The target was a bacterial DUF4258 domain-containing protein.

Target sequence: MRLLHDYQGVPIRLTDERLNHILEHPEMVGLEGVIGETLSQPETVLGSISDPDAHLYYRLYTATLVGEKYLCVVVKFGQEDAFVVTA

Starting nanobody, numbered sequentially along the chain: QVQLVESGGGLVQAGASLRLSCAASGSFSGTLILSVGWYRQAPGKQRELVAAIISYDGSTNYADSVKGRFTISRDRAKNMVYLQMNSLKPEDTAVYYCNFDLVRRVQRYNSWGQGTQVTVSS

Modelled complex:
């Protein structure tokens, strides 16, 4: 289990189970490292319309196999912890 | 919006004990509690951390000056935070503030109570 921090210093858990699931279908090289970067240095953070406890962290990446692409890291905020759901 | 109300302060002799309580009320909807704790501020000094509980792992942090004498605890069901203060010293004299470190609507912020005075006479 990894403990990441967002741009405000909020601790966000990334479990090995979730990371392994995310890496099963990677969209870019180094996805594990860019999750942490997106949380710490997002271009924008939005609340999910469909799930008010989910926050969406976006960062643009220009050196992907398909050119420019936004990475969106989805974080679920419970009352006493936060954790990565998908990327 | 979260509101915090402290109680349990007072004037006591050195060596005595006090128990501070912090009642948290209001809406916690959509609110992540990162930590809860107690700070204090003596006249002419900066506010300093006394004790905190970190929500994600339950770990506790204490100022060196209070270790072994003060104990922080929390009742999550009642949204109460307590500070048991034993073996009080004149240097513990201060206004004690309850603090919740929160995230709501993607913003991190601190909520503070009004404070409760603790005065320890020699």
């Amino acid at each position: 289990m990894r403990l990441l921090h967002d741009y405000q210093g909020v601790p966000i858990r990334l479990t090995d189970e979730r990371l392994n699931h995310i890496l099963e279908h990677p969209e870019m090289v180094g996805l594990e490292g860019v999750i942490g970067e997106t949380l710490s240095q997002p271009e924008t953070v939005l609340g999910s319309i469909s799930d008010p406890d989910a926050h969406l962290y976006y960062r643009l990446y220009t050196a992907t196999l398909v050119g420019e692409k936004y990475l969106c890291v989805v974080v679920k905020f419970g009352q006493e912890d936060a954790f990565v759901v998908t990327a | 919006q979260v509101q915090l109300v402290e109680s349990g302060g007072g004037l006591v002799q050195a060596g005595a004990s006090l128990r501070l309580s912090c009642a948290a009320s209001g809406s916690f909807s959509g609110t992540l509690i990162l930590s809860v704790g107690w700070y204090r501020q003596a006249p002419g000094k900066q506010r300093e951390l006394v004790a905190a509980i970190i929500s994600y792992d339950g770990s506790t942090n204490y100022a060196d000056s209070v270790k072994g004498r003060f104990t922080i605890s929390r009742d999550r069901a009642k949204n109460m935070v307590y500070l048991q203060m034993n073996s009080l010293k004149p240097e513990d004299t201060a206004v004690y503030y309850c603090n919740f470190d929160l995230v709501r609507r993607v913003q991190r912020y601190n909520s503070w109570g009004q404070g409760t005075q603790v005065t320890v006479s020699s």

All structures and binding effects described here were computed, not measured.

## Candidate 1

Given the mutations leucine 32 to isoleucine, leucine 34 to phenylalanine and tyrosine 56 to arginine, the nanobody was expected to fall far short of the starting design in binding. Originally, Leu32 in CDR1 lay against the target's Phe77, Gln79, Glu80 and Asp81, Leu34 against Val10 and Pro11, and Tyr56 in CDR2 against Leu3 and Pro11. The variant could not be placed reliably, and no single mutation could be blamed.

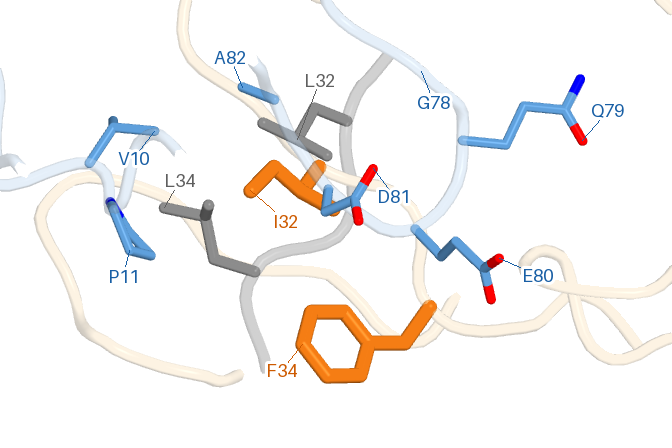
Leucine 32 to isoleucine and leucine 34 to phenylalanine near the target's Val10, Pro11 and Gly78 to Ala82, with old side chains gray, new ones orange and target residues blue. Only one of the repeated predictions is pictured each time, with dashes for its possible hydrogen bonds; a bond that most other predictions lack is treated as absent in the text.

## Candidate 2

For leucine 32 to histidine, the prediction was a gain of affinity. His32 kept the leucine's contacts, reached the target's Ala82 and hydrogen-bonded to the backbone of Gly78. A ring that can both pack and hydrogen-bond probably suited this polar loop. Although the binder's Val103 loosened from Phe77 and its Arg108 lost a bond to Gly9, this became the best design so far.

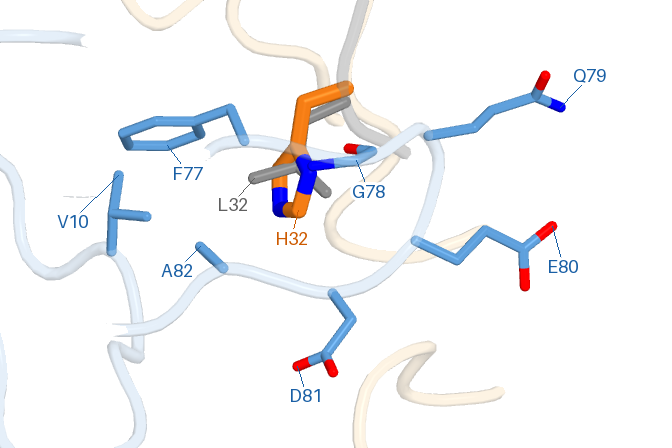
Leucine 32 to histidine beside the target's Phe77 to Ala82.

## Candidate 3

With histidine 32 to arginine, isoleucine 33 to leucine and valine 103 to phenylalanine, the target was predicted to find the nanobody a much looser partner. Ile33 had packed against the target's Gln79 and paired with its backbone, while Val103 in CDR3 had only grazed Val10, His55 and Phe77. No dependable complex emerged to show whether losing His32 or another change was responsible.

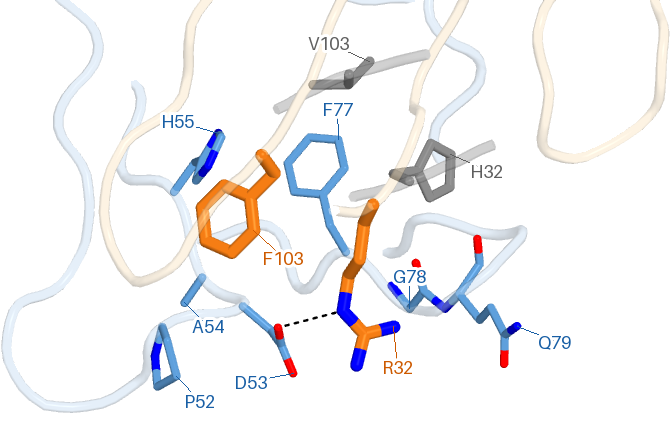
Histidine 32 to arginine and valine 103 to phenylalanine near the target's His55, Phe77 and Gly78.

## Candidate 4

The variant with leucine 34 to valine, tyrosine 56 to tryptophan and glutamine 107 to glutamate seemed, in the model, to bind more strongly than the best design so far. Trp56 kept the target's Leu3 and Pro11, added Met1 and Arg13, and made a backbone-to-backbone hydrogen bond with Glu80. Val34 held Val10 but released Pro11, and position 107 stayed marginal. The binder's Arg108 regained Gly9 and touched Val10, while His32 left Gln79. The broader tryptophan ring plausibly helped, but its effect was not isolated. All three mutations were carried forward.

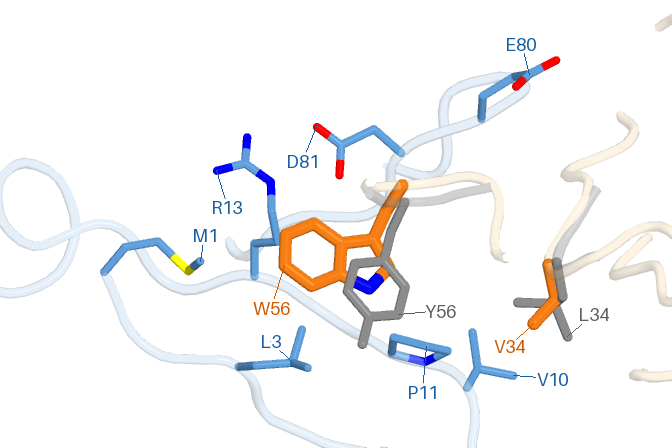
Tyrosine 56 to tryptophan and leucine 34 to valine with the target's Met1, Leu3, Val10, Pro11, Arg13 and Glu80.

## Candidate 5

Isoleucine 33 to lysine, tryptophan 56 to methionine and arginine 108 to histidine together gave a predicted binder far worse than the best design so far. They replaced the side chain against the target's Gln79, the ring over Leu3 and Pro11, and the arginine bonded to Gln8 and Gly9. The binding arrangement became uncertain, and any of the three might have been the cause.

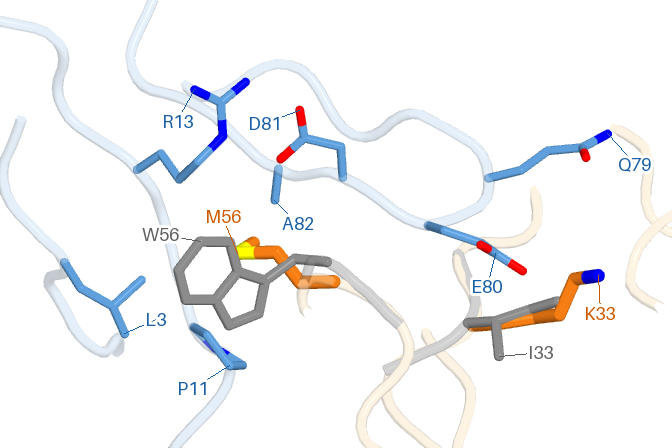
Tryptophan 56 to methionine and isoleucine 33 to lysine near the target's Leu3, Pro11, Arg13 and Gln79.

## Candidate 6

Given histidine 32 to phenylalanine, the variant was expected to fall far below the best design so far. Phe32 touched more of the target, adding Val10 and Gln79, but its ring could not hydrogen-bond to Gly78. The binder's Trp56 also lost its backbone bond to Glu80, and Val34 traded Val10 for Pro11. Extra packing apparently could not replace those bonds.

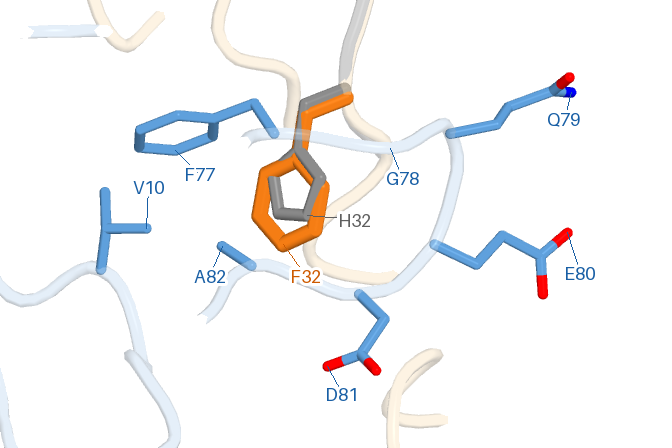
Histidine 32 to phenylalanine with the target's Val10 and Phe77 to Ala82.

## Candidate 7

For histidine 32 to leucine, the predicted outcome was a loss of affinity. Restoring leucine gave up the target's Gly78 and Ala82, and new contacts from the binder's Ser55 to Glu80 and Trp56 to Asp81 did not compensate. This again suggested that histidine's hydrogen bond mattered, and His32 stayed.

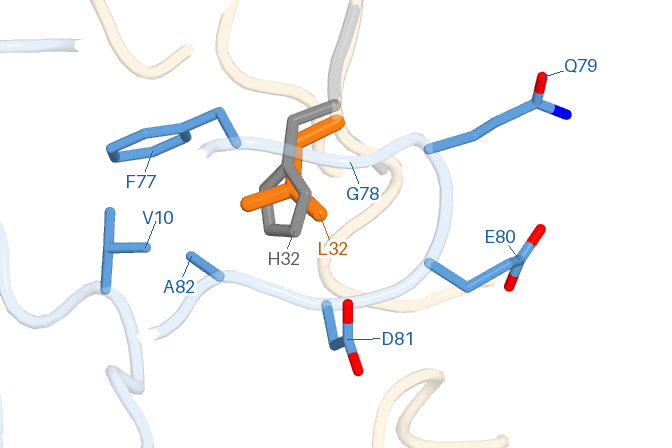
Histidine 32 to leucine beside the target's Phe77 to Ala82.

## Candidate 8

With isoleucine 33 to glutamine, valine 103 to arginine and arginine 108 to glycine, the modelled nanobody was a far looser partner than the best design so far. The mutations put a charge where Val103 had met the target's hydrophobic Val10, removed the side chain bonded to Gln8 and Gly9, and altered the neighbour of Gln79. Without a trustworthy complex, their effects could not be separated.

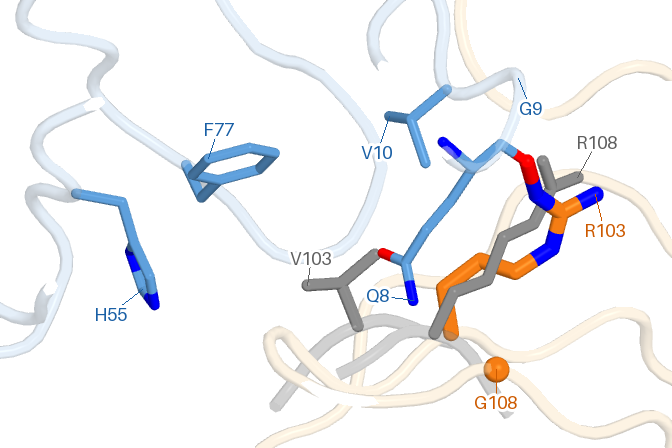
Valine 103 to arginine and arginine 108 to glycine near the target's Gln8, Gly9 and Val10.

## Candidate 9

The valine 106 to leucine variant appeared in the prediction to bind more strongly than the best design so far. In CDR3, Val106 had rested on the target's Val45 and His55, with its backbone bonded to Gln8. Leu106 added Leu46 and a backbone bond to Tyr7, so the longer hydrophobic side chain probably fitted this strand surface better. The binder's Val34 also regained Pro11, and Ser55 bonded to Glu80. Leu106 was kept.

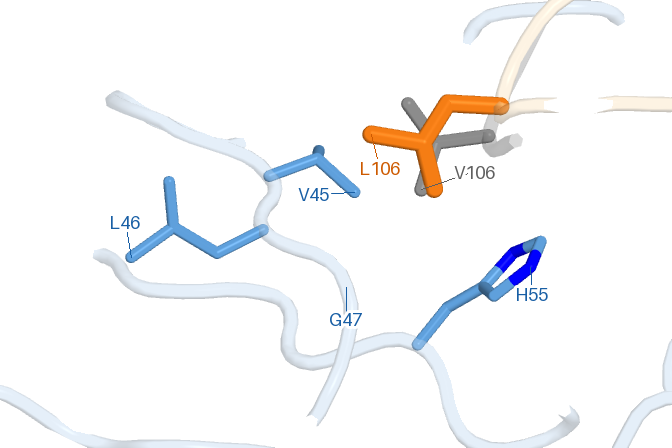
Valine 106 to leucine against the target's Val45, Leu46, Gly47 and His55.

## Candidate 10

Threonine 60 to isoleucine was predicted to be a neutral change. Neither side chain at this CDR2 position touched the target consistently. The binder's Ser55 lost its bond to Glu80 at no evident cost, and Thr60 was retained.

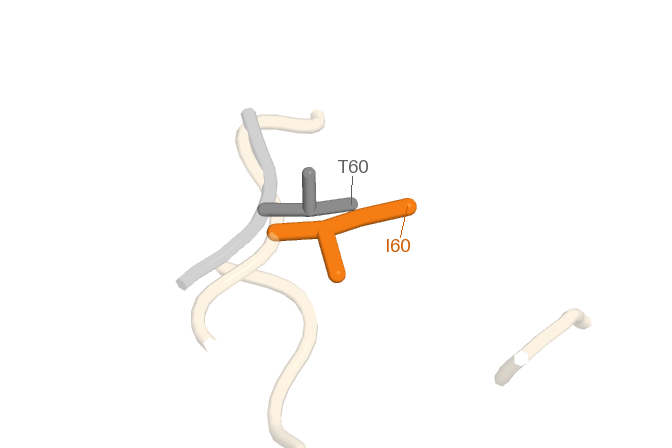
Threonine 60 to isoleucine, with no target residue close enough to draw.

## Candidate 11

Given glycine 30 to arginine, the variant was expected to roughly equal the best design so far. Arg30 reached from CDR1 to the target's Pro52, where glycine had made no lasting contact, while the Ser55 bond again disappeared. The added contact brought no clear benefit and was not adopted.

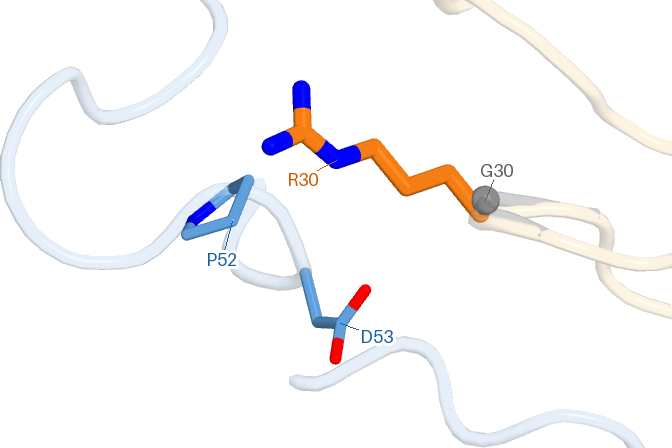
Glycine 30 to arginine near the target's Pro52 and Asp53.

## Candidate 12

For serine 29 to arginine, the prediction was essentially no change in affinity. Neither residue engaged the target steadily from this part of CDR1, so the new charge presumably lacked a partner. Ser29 remained.

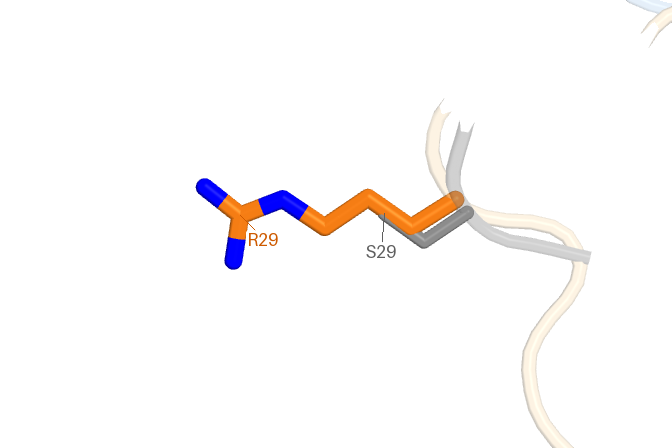
Serine 29 to arginine, with no target residue near enough to show.

## Candidate 13

With phenylalanine 28 to serine, leucine 106 to methionine and arginine 108 to threonine, the target was predicted to hold the nanobody far more loosely than the best design so far. Phe28 had only brushed the target's Gln79, whereas Leu106 and Arg108 had both bonded to Gln8. The CDR3 mutations were thus the likelier suspects, but no convincing complex was available to check.

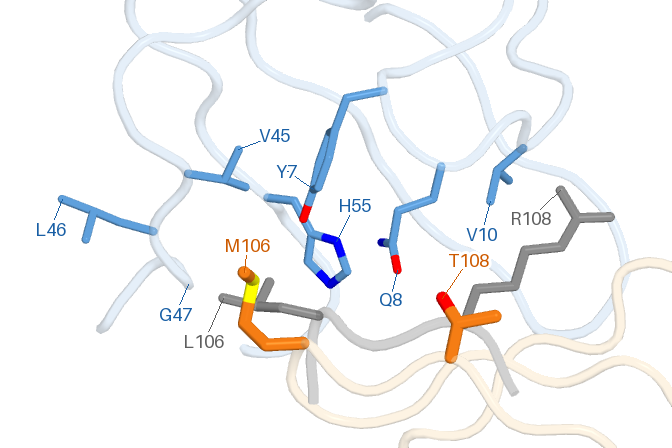
Leucine 106 to methionine and arginine 108 to threonine, laid onto the earlier design's pose near the target's Tyr7, Gln8, Val45 and His55.

## Candidate 14

The variant with glycine 30 to arginine, threonine 31 to isoleucine and threonine 60 to isoleucine seemed, by computation, to bind about as strongly as the best design so far. Arg30 touched the target's Pro52 and now formed a salt bridge with Asp53, Ile31 skimmed Gly78 and Gln79, and Ile60 stayed clear. A salt bridge at the edge may gain little because water competes for both charges. None of these mutations was kept.

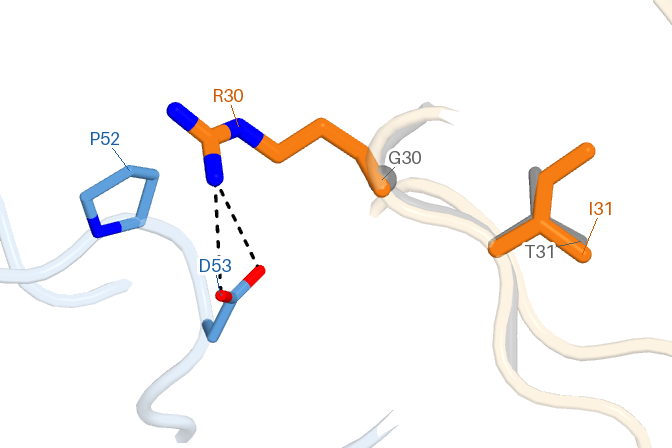
Glycine 30 to arginine and threonine 31 to isoleucine with the target's Pro52 and Asp53.

## Candidate 15

Arginine 108 to methionine gave a predicted binder much worse than the best design so far. This mutation alone left the nanobody without a reliable placement. Methionine is long and flexible but cannot donate arginine's hydrogen bonds to the backbone of the target's Gln8 and Gly9, which suggested that they were an anchor. Their loss may also have hurt the earlier candidates carrying histidine, glycine or threonine here.

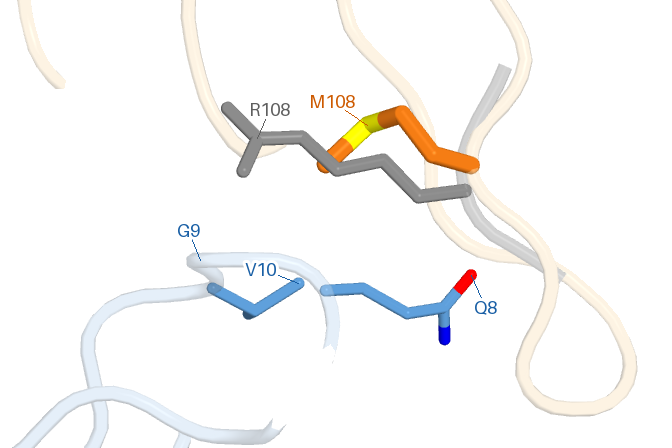
Arginine 108 to methionine, laid onto the earlier design's pose beside the target's Gln8, Gly9 and Val10.

## Candidate 16

Given leucine 106 to glutamine, the variant was expected to fall short of the best design so far. Gln106 kept all of leucine's contacts and added a hydrogen bond to the target's His55, so contacts alone did not explain the decline. Shielding a polar amide from water against Val45 and Leu46 may have cost more than the bond returned.

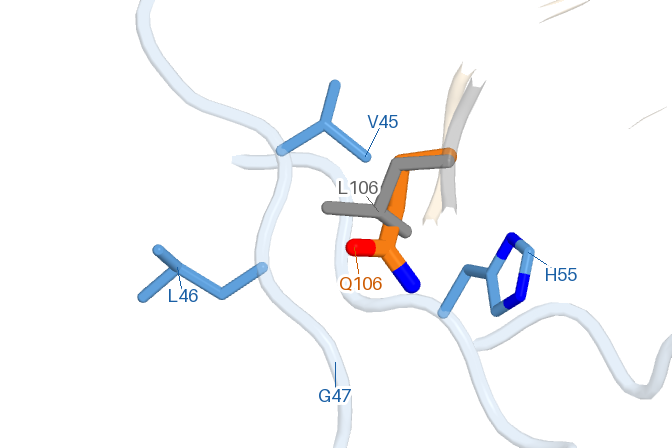
Leucine 106 to glutamine against the target's Val45, Leu46 and His55.

## The final design

Candidate 9 was the best overall, with a confidently modelled interface and far better predicted binding than the start. It carried His32, Val34, Trp56, Leu106 and Glu107.

Final sequence: QVQLVESGGGLVQAGASLRLSCAASGSFSGTHIVSVGWYRQAPGKQRELVAAIISWDGSTNYADSVKGRFTISRDRAKNMVYLQMNSLKPEDTAVYYCNFDLVRRLERYNSWGQGTQVTVSS

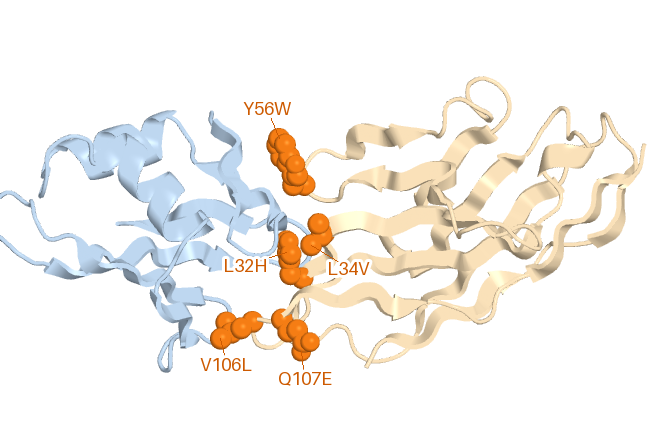
The final complex, with the target pale blue, the binder pale orange and side chains that differ from the start as orange spheres.

The predictions favored side chains that could hydrogen-bond to the target's loop backbones: histidine at binder position 32 for Gly78, and arginine at 108 for Gln8 and Gly9. On the strands they favored hydrophobic packing, with leucine at 106 against Val45, Leu46 and His55. Tryptophan at 56, covering Leu3 and Pro11, and valine at 34, on Val10 and Pro11, were supported only as part of a combination.

The binder's Ile33 against Gln79, Val103 against Val10, and framework Arg74 and Arg76, both salt-bridged to Glu80, also held the modelled interface, though none was tested alone. The predictions argued against nonpolar replacements at 32 or 108 and against glutamine at 106, and showed no gain from the mutations tried at 29, 30, 31 and 60.